Designing a nanobody against the sulfur relay protein TusB/DsrH

A tyrosine on a largely hydrophobic helix is the landmark of this site on TusB/DsrH, a sulfur relay protein from Methylococcales. Nearby strands and loops complete the surface facing the binder, a 112-residue nanobody. All structures and effects on binding described here come from computer prediction, and none from laboratory measurement.

Target sequence: MLHLVFQSPIETAILERSDSGDVIVFLENSVLRILQKGALSDSLSRQLTTNRLCVLSDDISVRGIMAEELVKGIEVIDYAELVDLTIKNTVIQSWC

Starting nanobody: EVQLVESGGGLVQAGGSLRLSCVASGIGASLDYMAWYRQPPGNERDWVATILKDELIYADSVKGRFTVSRDNAKNTLYLQMNSLEPEDTATYYCWDIRNSIWGQGTLVTVSS

Backbone model:
């Protein structure tokens, strides 16, 4: 299953409701919540043991965030990779 | 809530052209994360094209023949289909990725 996280709190509600093997993509303002020094860093690090976590490159670039500022293990993807994920996953949940 | 309504489908001869429309309405409607899919008779739904903000990405089978555009003032997404082939026969759906909403679909039949 693919989770697209645009805005809104991503805390326990989204992270607890994903299953092992689900892919989670952070988009738009949600990218401000995945910083290594942020409040969610421990939760995100735990999630990476069971889930692929991604962020859209354009969304961190326009906000002045460098990849090394993110929680380690979060994958930076481009638009083509995001489209590929939307094609490969028959079930997609968006979180706004 | 967001709703999508496709229109513009119909019967067209091979080599012809057709323009599909997808009108988005409701609170929170936007065209920033949209896709076109199609379902050929008796087959699974196939990806056609995706628009993510300003990026347009097409399936190889439609590249050069199909063009996606949008009119944000009218909240309308378009699919211009040229050089149509019988293999393009399908029900075409627009999909709002951001809001997880599918339209009802519009049938396109391409005769030889």
């Amino acid at each position: 299953m693919l989770h697209l996280v645009f805005q809104s709190p991503i805390e326990t509600a989204i992270l607890e409701r994903s299953d092992s093997g689900d892919v989670i993509v952070f988009l738009e303002n949600s990218v401000l919540r995945i910083l290594q020094k942020g409040a969610l860093s421990d939760s995100l690090s735990r999630q990476l043991t069971t889930n692929r976590l991604c962020v859209l490159s354009d969304d961190i670039s326009v906000r002045g965030i460098m990849a090394e500022e993110l929680v380690k293990g979060i994958e930076v993807i481009d638009y083509a990779e995001l489209v590929d994920l939307t094609i490969k996953n028959t079930v997609i949940q968006s979180w706004c | 809530e967001v709703q999508l309504v496709e229109s513009g489908g119909g019967l067209v001869q091979a080599g012809g052209s057709l323009r599909l429309s997808c009108v988005a309405s409701g609170i929170g409607a936007s065209l920033d994360y949209m896709a076109w899919y199609r379902q050929p008779p008796g087959n699974e739904r196939d990806w056609v094209a995706t628009i993510l903000k300003d990026e347009l990405i097409y399936a190889d089978s439609v590249k050069g023949r199909f063009t996606v555009s949008r009119d944000n003032a009218k909240n309308t997404l378009y699919l211009q289909m040229n050089s149509l082939e019988p293999e393009d026969t399908a029900t075409y759906y627009c999909w709002d990725i951001r809001n997880s909403i599918w339209g009802q679909g519009t049938l396109v039949t391409v005769s030889s």

Numbering is sequential along each chain, not by an antibody scheme. At the start, binder W47, T50, L52, E55 and I57 cover the target helix from Y79 to I87, and binder K53 pairs with target D59. Binder Y33 and R98 meet target F6 and E28, while binder W95 and I97 reach target I92 and S94. Each candidate edits the working design, the best nanobody so far, and is compared with it.

1. Problem: Is binding compromised by I to V at position 57, W to F at position 95 and R to P at position 98? Solution: No, predicted binding is intact, but the edits are not kept. Contacts with target A80 and I92 disappear, along with the salt bridge to target E28. Binder P98 replaces I97 as backbone hydrogen-bond partner of target S94, and I97 now touches target T86, which may compensate.

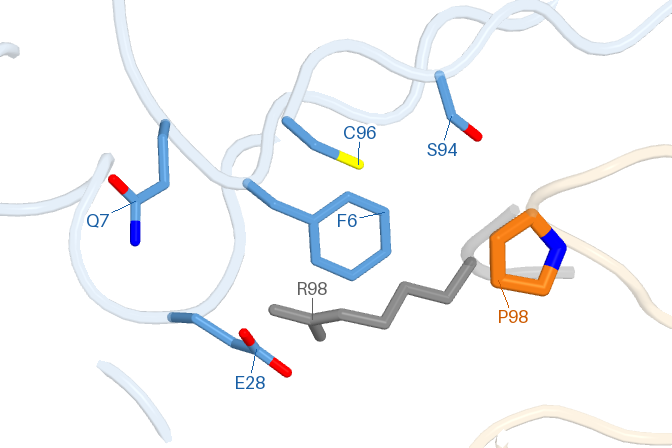
R to P at position 98 near target F6, E28 and S94, with the old side chain gray, the new one orange and target residues blue. Throughout, dashed lines are the polar contacts of just the one model drawn; a bond that most other predictions lack is treated as absent in the text.

2. Problem: Would you expect R to D at position 98 to destabilise the complex? Solution: Yes, severe destabilisation is predicted. Binder R98 lies against target F6 and pairs with E28, whereas the candidate finds no reliable pose. Repulsion between aspartate and target E28 is a plausible cause.

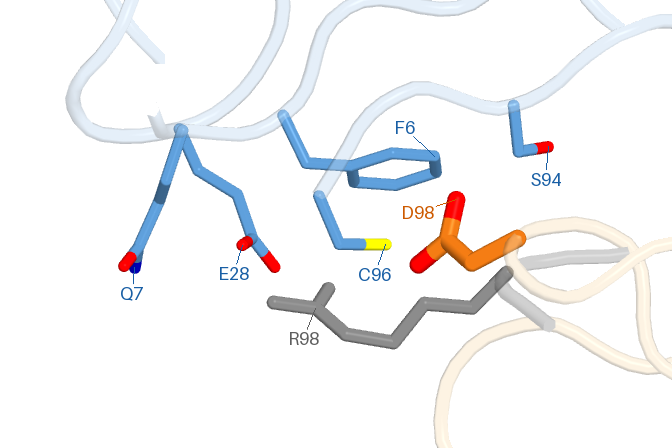
R to D at position 98, overlaid on the earlier pose, near target F6 and E28.

3. Problem: Does the nanobody bind better with W to I at position 95, R to Y at position 98 and S to F at position 100? Solution: No, it is predicted to bind far worse. No dependable arrangement replaces the old contacts with target I92, F6 and E28, and the blame cannot be divided among these CDR3 edits.

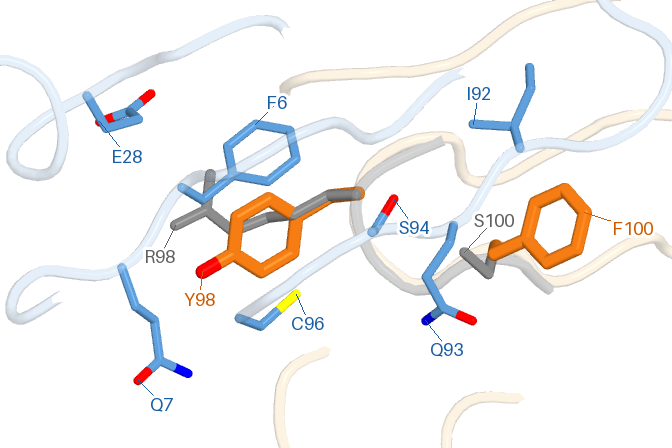
R to Y at position 98 and S to F at position 100, near target F6, E28 and I92.

4. Problem: What's the binding outcome of L to E at position 52? Solution: A large predicted reduction. Binder L52, in CDR2, nestles against target Y79, L82 and V83. Glutamate loses the last of these, and binder Y33 loses its hydrogen bond to target E28. This hydrophobic patch probably accommodates a charge poorly.

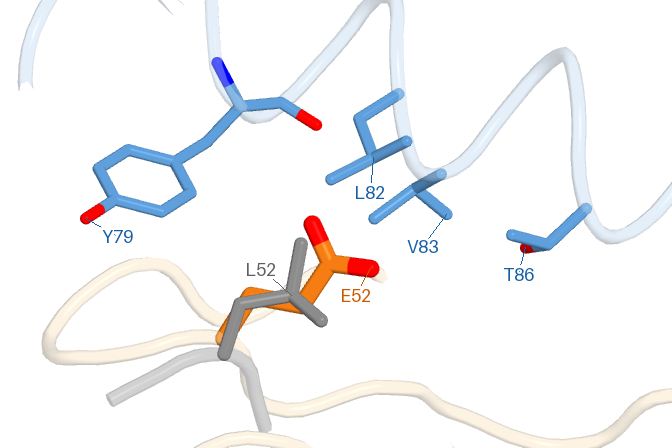
L to E at position 52, beside target Y79, L82 and V83.

5. Problem: Is this binder improved by Y to W at position 33, L to Q at position 52 and K to Q at position 53? Solution: It appears not; modelled binding worsens greatly, and the pose is uncertain. Together the edits remove a hydrogen-bond partner for target E28, a nonpolar contact with the helix and the charge facing target D59.

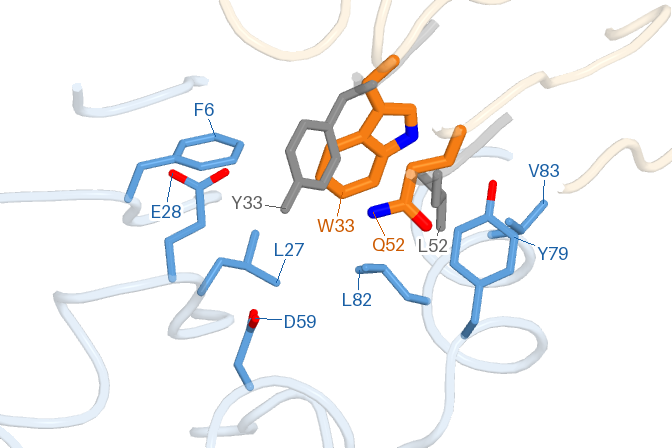
Y to W at position 33 and L to Q at position 52, near target F6, E28 and Y79.

6. Problem: If we change I to M at position 97, do we lose affinity? Solution: No, we gain predicted affinity, and M97 joins the working design. This CDR3 residue keeps its backbone hydrogen bond to target S94 and adds packing against target L4 and T86. The longer, flexible side chain seems to reach surface that isoleucine misses.

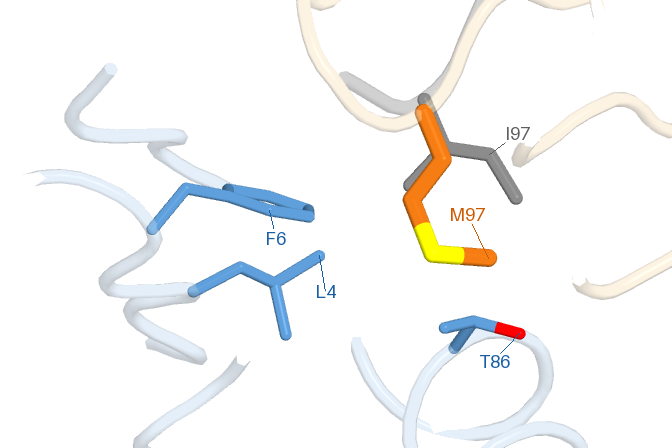
I to M at position 97, beside target L4, F6 and T86.

7. Problem: Is binding compromised by T to D at position 50, L to S at position 52 and S to L at position 100? Solution: Yes, predicted binding is badly compromised, with no trustworthy pose. Binder T50 and L52 both touch target V83, and binder S100 hydrogen-bonds to target S94. Making nonpolar contacts polar and a polar contact greasy may hurt in both places.

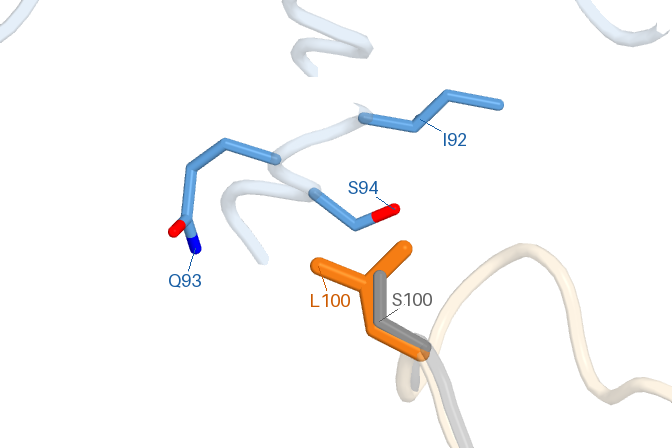
S to L at position 100, overlaid on the earlier pose, near target I92, Q93 and S94.

8. Problem: Would you expect Y to V at position 33, L to N at position 52 and R to K at position 98 to destabilise the complex? Solution: Yes, the modelled complex is much less stable. The pose shifts, binder V33 lets go of target F6 and E28, and binder N52 retains only target Y79. Lysine preserves arginine's contacts, so suspicion falls on the other two edits.

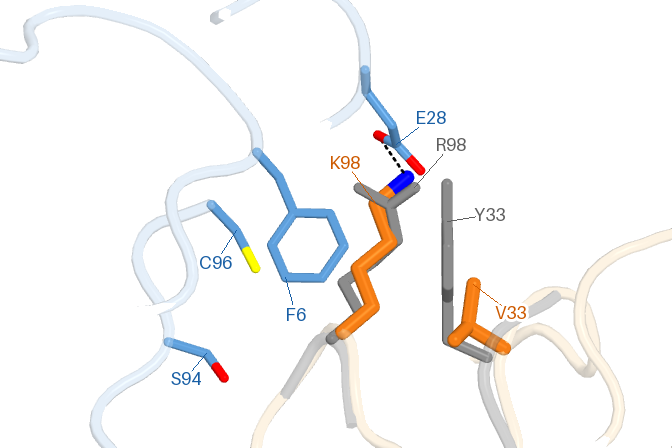
R to K at position 98 and Y to V at position 33, near target F6 and E28.

9. Problem: Does the nanobody bind better with L to I at position 52 and I to L at position 57? Solution: Yes, it is predicted to bind better, and both edits are carried forward. Binder I52 touches target Y79 and L82 but drops V83, while binder L57 keeps target A80 and V83. The contacts do not explain the gain; altered branching may simply fit better.

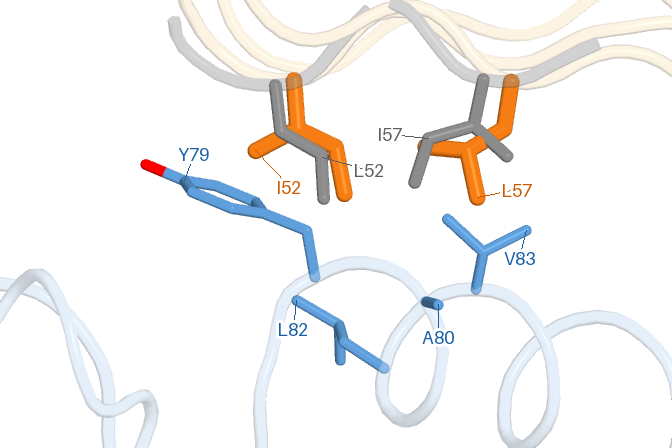
L to I at position 52 and I to L at position 57, beside target Y79, A80, L82 and V83.

10. Problem: What's the binding outcome of K to M at position 53 and S to Q at position 100? Solution: A steep reduction in computed binding. Methionine forfeits salt bridges to target D58 and D59, glutamine loses serine's hydrogen bonds to target S94, and the nanobody shifts. Releasing two polar anchors together may be too costly.

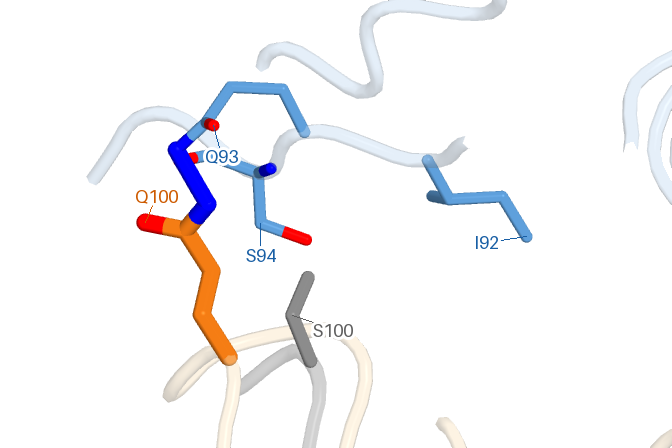
S to Q at position 100, near target I92, Q93 and S94.

11. Problem: Is this binder improved by Y to A at position 33 and R to Q at position 98? Solution: It appears not; predicted binding worsens. Alanine loses tyrosine's hold on target F6 and E28, while glutamine keeps F6 but cannot form the salt bridge. Binder M97 also slips off target T86.

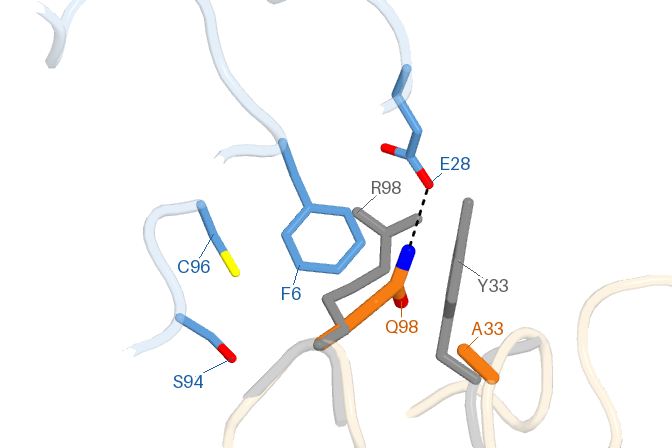
R to Q at position 98 and Y to A at position 33, near target F6 and E28.

12. Problem: If we change K to I at position 53, E to Y at position 55 and S to Y at position 100, do we lose affinity? Solution: Yes, predicted affinity falls. Binder Y55 adds target A80 and V83, and binder Y100 rests on target I92. This apparently fails to repay the lost bonds to target D58, D59 and S94, and binder L57's lost contact with target A80.

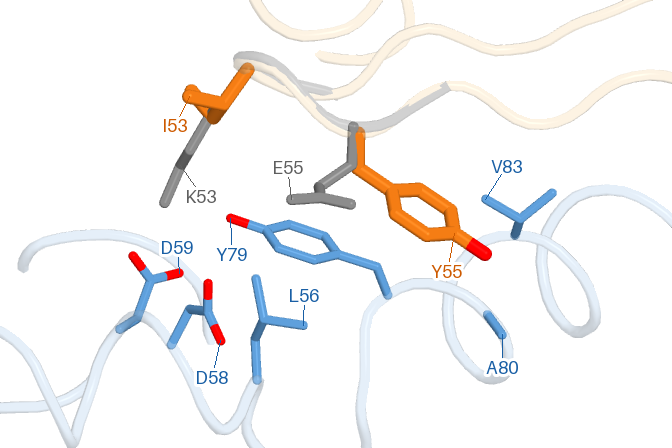
E to Y at position 55 and K to I at position 53, near target D58, D59 and Y79.

13. Problem: Is binding compromised by E to A at position 55 and S to R at position 100? Solution: Yes, modelled binding suffers heavily, and no convincing pose emerges. Alanine shortens a side chain that touches target Y79, and arginine may crowd the strand where serine bonds to target S94. Neither effect is isolated.

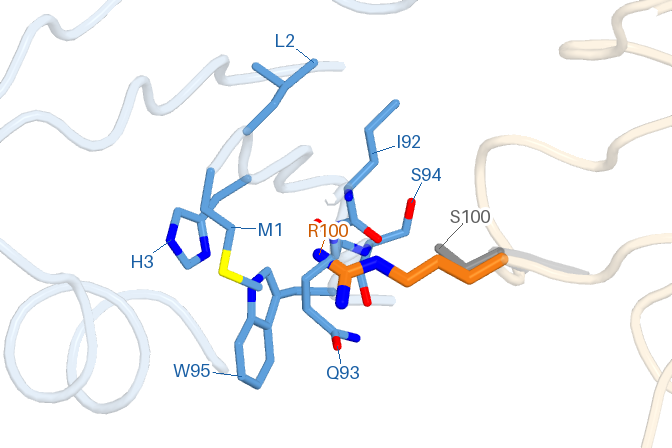
S to R at position 100, overlaid on the earlier pose, near target I92, Q93 and S94.

14. Problem: Would you expect K to R at position 53 to destabilise the complex? Solution: No, predicted stability stays about the same, and lysine remains. Arginine preserves the salt bridges to target D58 and D59, and its extra hydrogen bond to target Y79 brings no evident benefit.

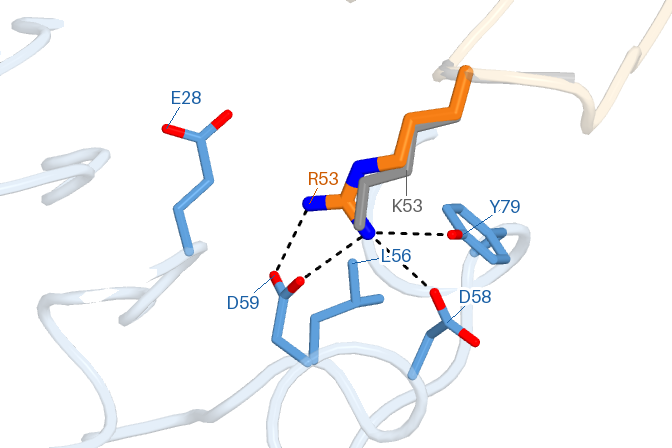
K to R at position 53, beside target D58, D59 and Y79.

15. Problem: Does the nanobody bind better with R to Y at position 98? Solution: No, predicted binding is about the same, so arginine stays. Tyrosine keeps target F6, touches target C96 and hydrogen-bonds to target Q7. Binder K53 takes over the salt bridge to target E28, which may help offset the missing charge.

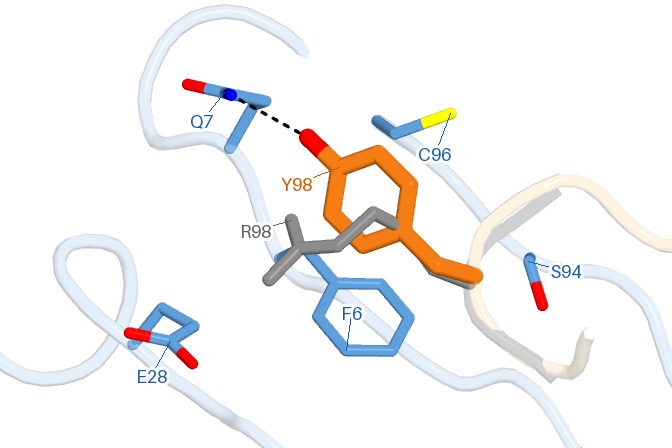
R to Y at position 98, among target F6, Q7, E28 and C96.

16. Problem: What's the binding outcome of L to W at position 57, N to S at position 99 and S to N at position 100? Solution: A predicted improvement, and all three edits are kept. Tryptophan spans target Y79 as well as A80 and V83, serine only grazes the target, and asparagine bonds to the backbone of target I92 instead of S94. Binder M97 gains target L82, binder K53 trades its salt bridges for target Y79, and binder Y33 loses packing against target E28. Broader hydrophobic coverage may explain the gain, though no single edit can be credited.

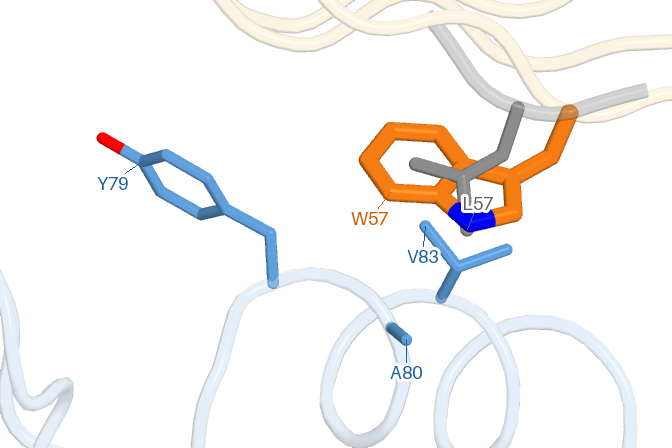
L to W at position 57, beside target Y79, A80 and V83.

17. Problem: Is this binder improved by W to L at position 57 and R to D at position 98? Solution: It appears not; computed binding worsens sharply. Leucine reaches the same three helix residues, but aspartate only brushes target F6 and loses the pairing with E28. Binder K53 picks up target E28 and D58 without rescuing the complex. Candidate 2 makes aspartate the likelier culprit.

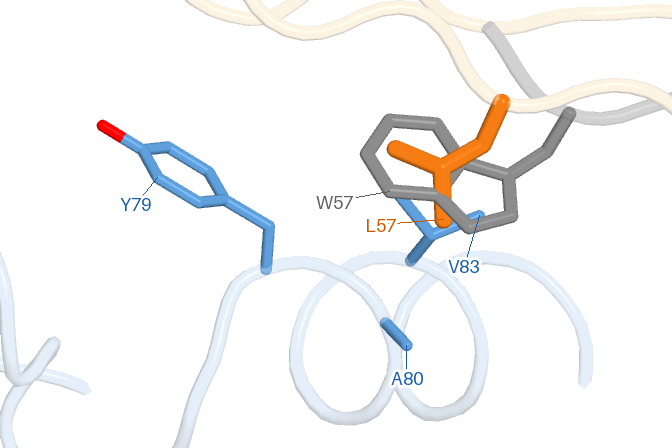
W to L at position 57, beside target Y79, A80 and V83.

18. Problem: If we change I to Y at position 52, W to V at position 57 and M to V at position 97, do we lose affinity? Solution: Yes, expected affinity falls a long way. Tyrosine exchanges target L82 and V83 for target L56 and a hydrogen bond to E28. The valines give up packing on target Y79, A80, L4, L82 and T86. These hydrophobic losses probably outweigh the gains, including binder K53's restored bridge to target D59.

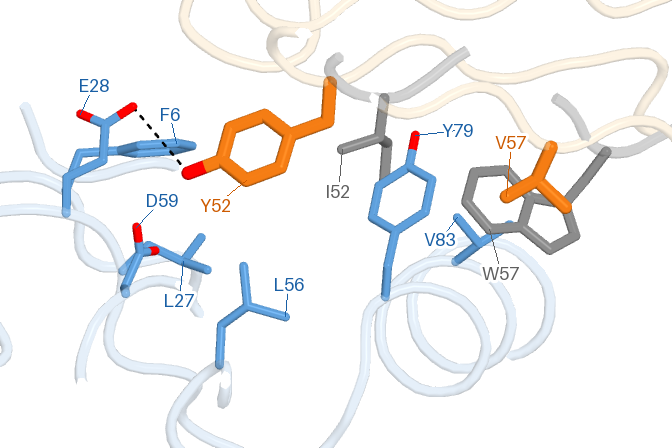
I to Y at position 52 and W to V at position 57, near target E28, Y79 and V83.

19. Problem: Is binding compromised by Y to K at position 33? Solution: No, predicted binding holds, and the working design is unchanged. This CDR1 residue leaves target F6 and only skims target L27, E28, L56 and L82, while binder I52 loses target L82. The contacts do not explain why this costs so little.

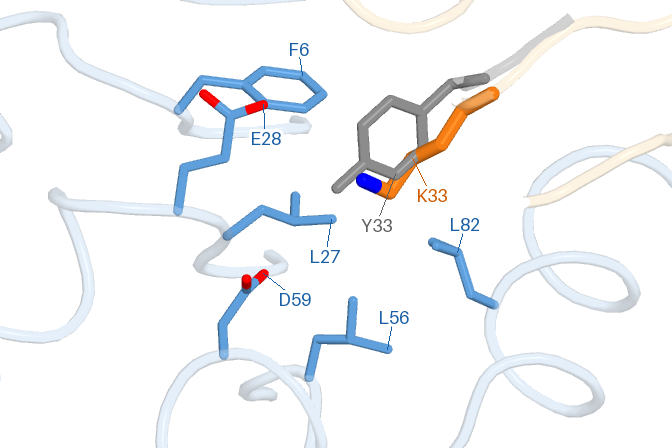
Y to K at position 33, near target F6, L27, E28 and L82.

The best design overall is candidate 16, which differs from the start by I52, W57, M97, S99 and N100. It is predicted to bind far better than the starting nanobody, with a confidently modelled interface.

Final nanobody: EVQLVESGGGLVQAGGSLRLSCVASGIGASLDYMAWYRQPPGNERDWVATIIKDELWYADSVKGRFTVSRDNAKNTLYLQMNSLEPEDTATYYCWDMRSNIWGQGTLVTVSS

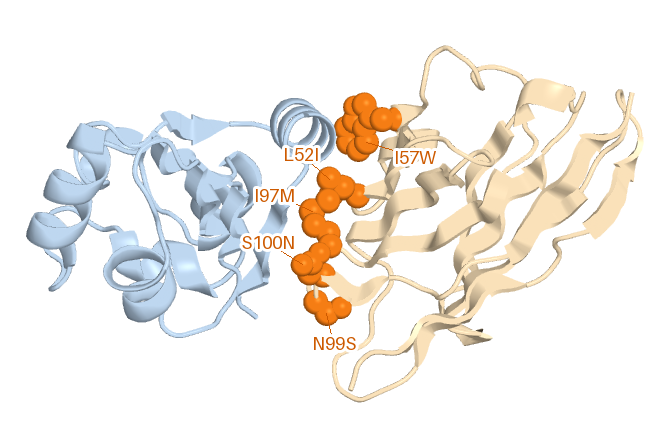
The final complex, with the target pale blue, the binder pale orange and side chains that differ from the start as orange spheres.

The predictions favor hydrophobic coverage of the target helix around Y79, A80, L82 and V83. That means an aliphatic side chain at binder position 52 and leucine or tryptophan at 57, alongside binder W47 and T50. At binder position 97 they favor methionine, which reaches target L4 and T86 while its backbone bonds to target S94.

Around this core, the predictions favor a residue at binder position 98 that covers target F6 and suits target E28. Arginine does both, although tyrosine is tolerated, as is proline in one combination. Lysine or arginine serves at binder position 53, tyrosine or lysine at 33, and a small hydrogen-bonding residue at 100. The clearest things to avoid are acidic side chains at binder positions 52 and 98. Neutral polar residues at 52, small ones at 33, uncharged ones at 53 and bulky ones at 100 also accompany weaker predicted binding, though they are tested only alongside other edits.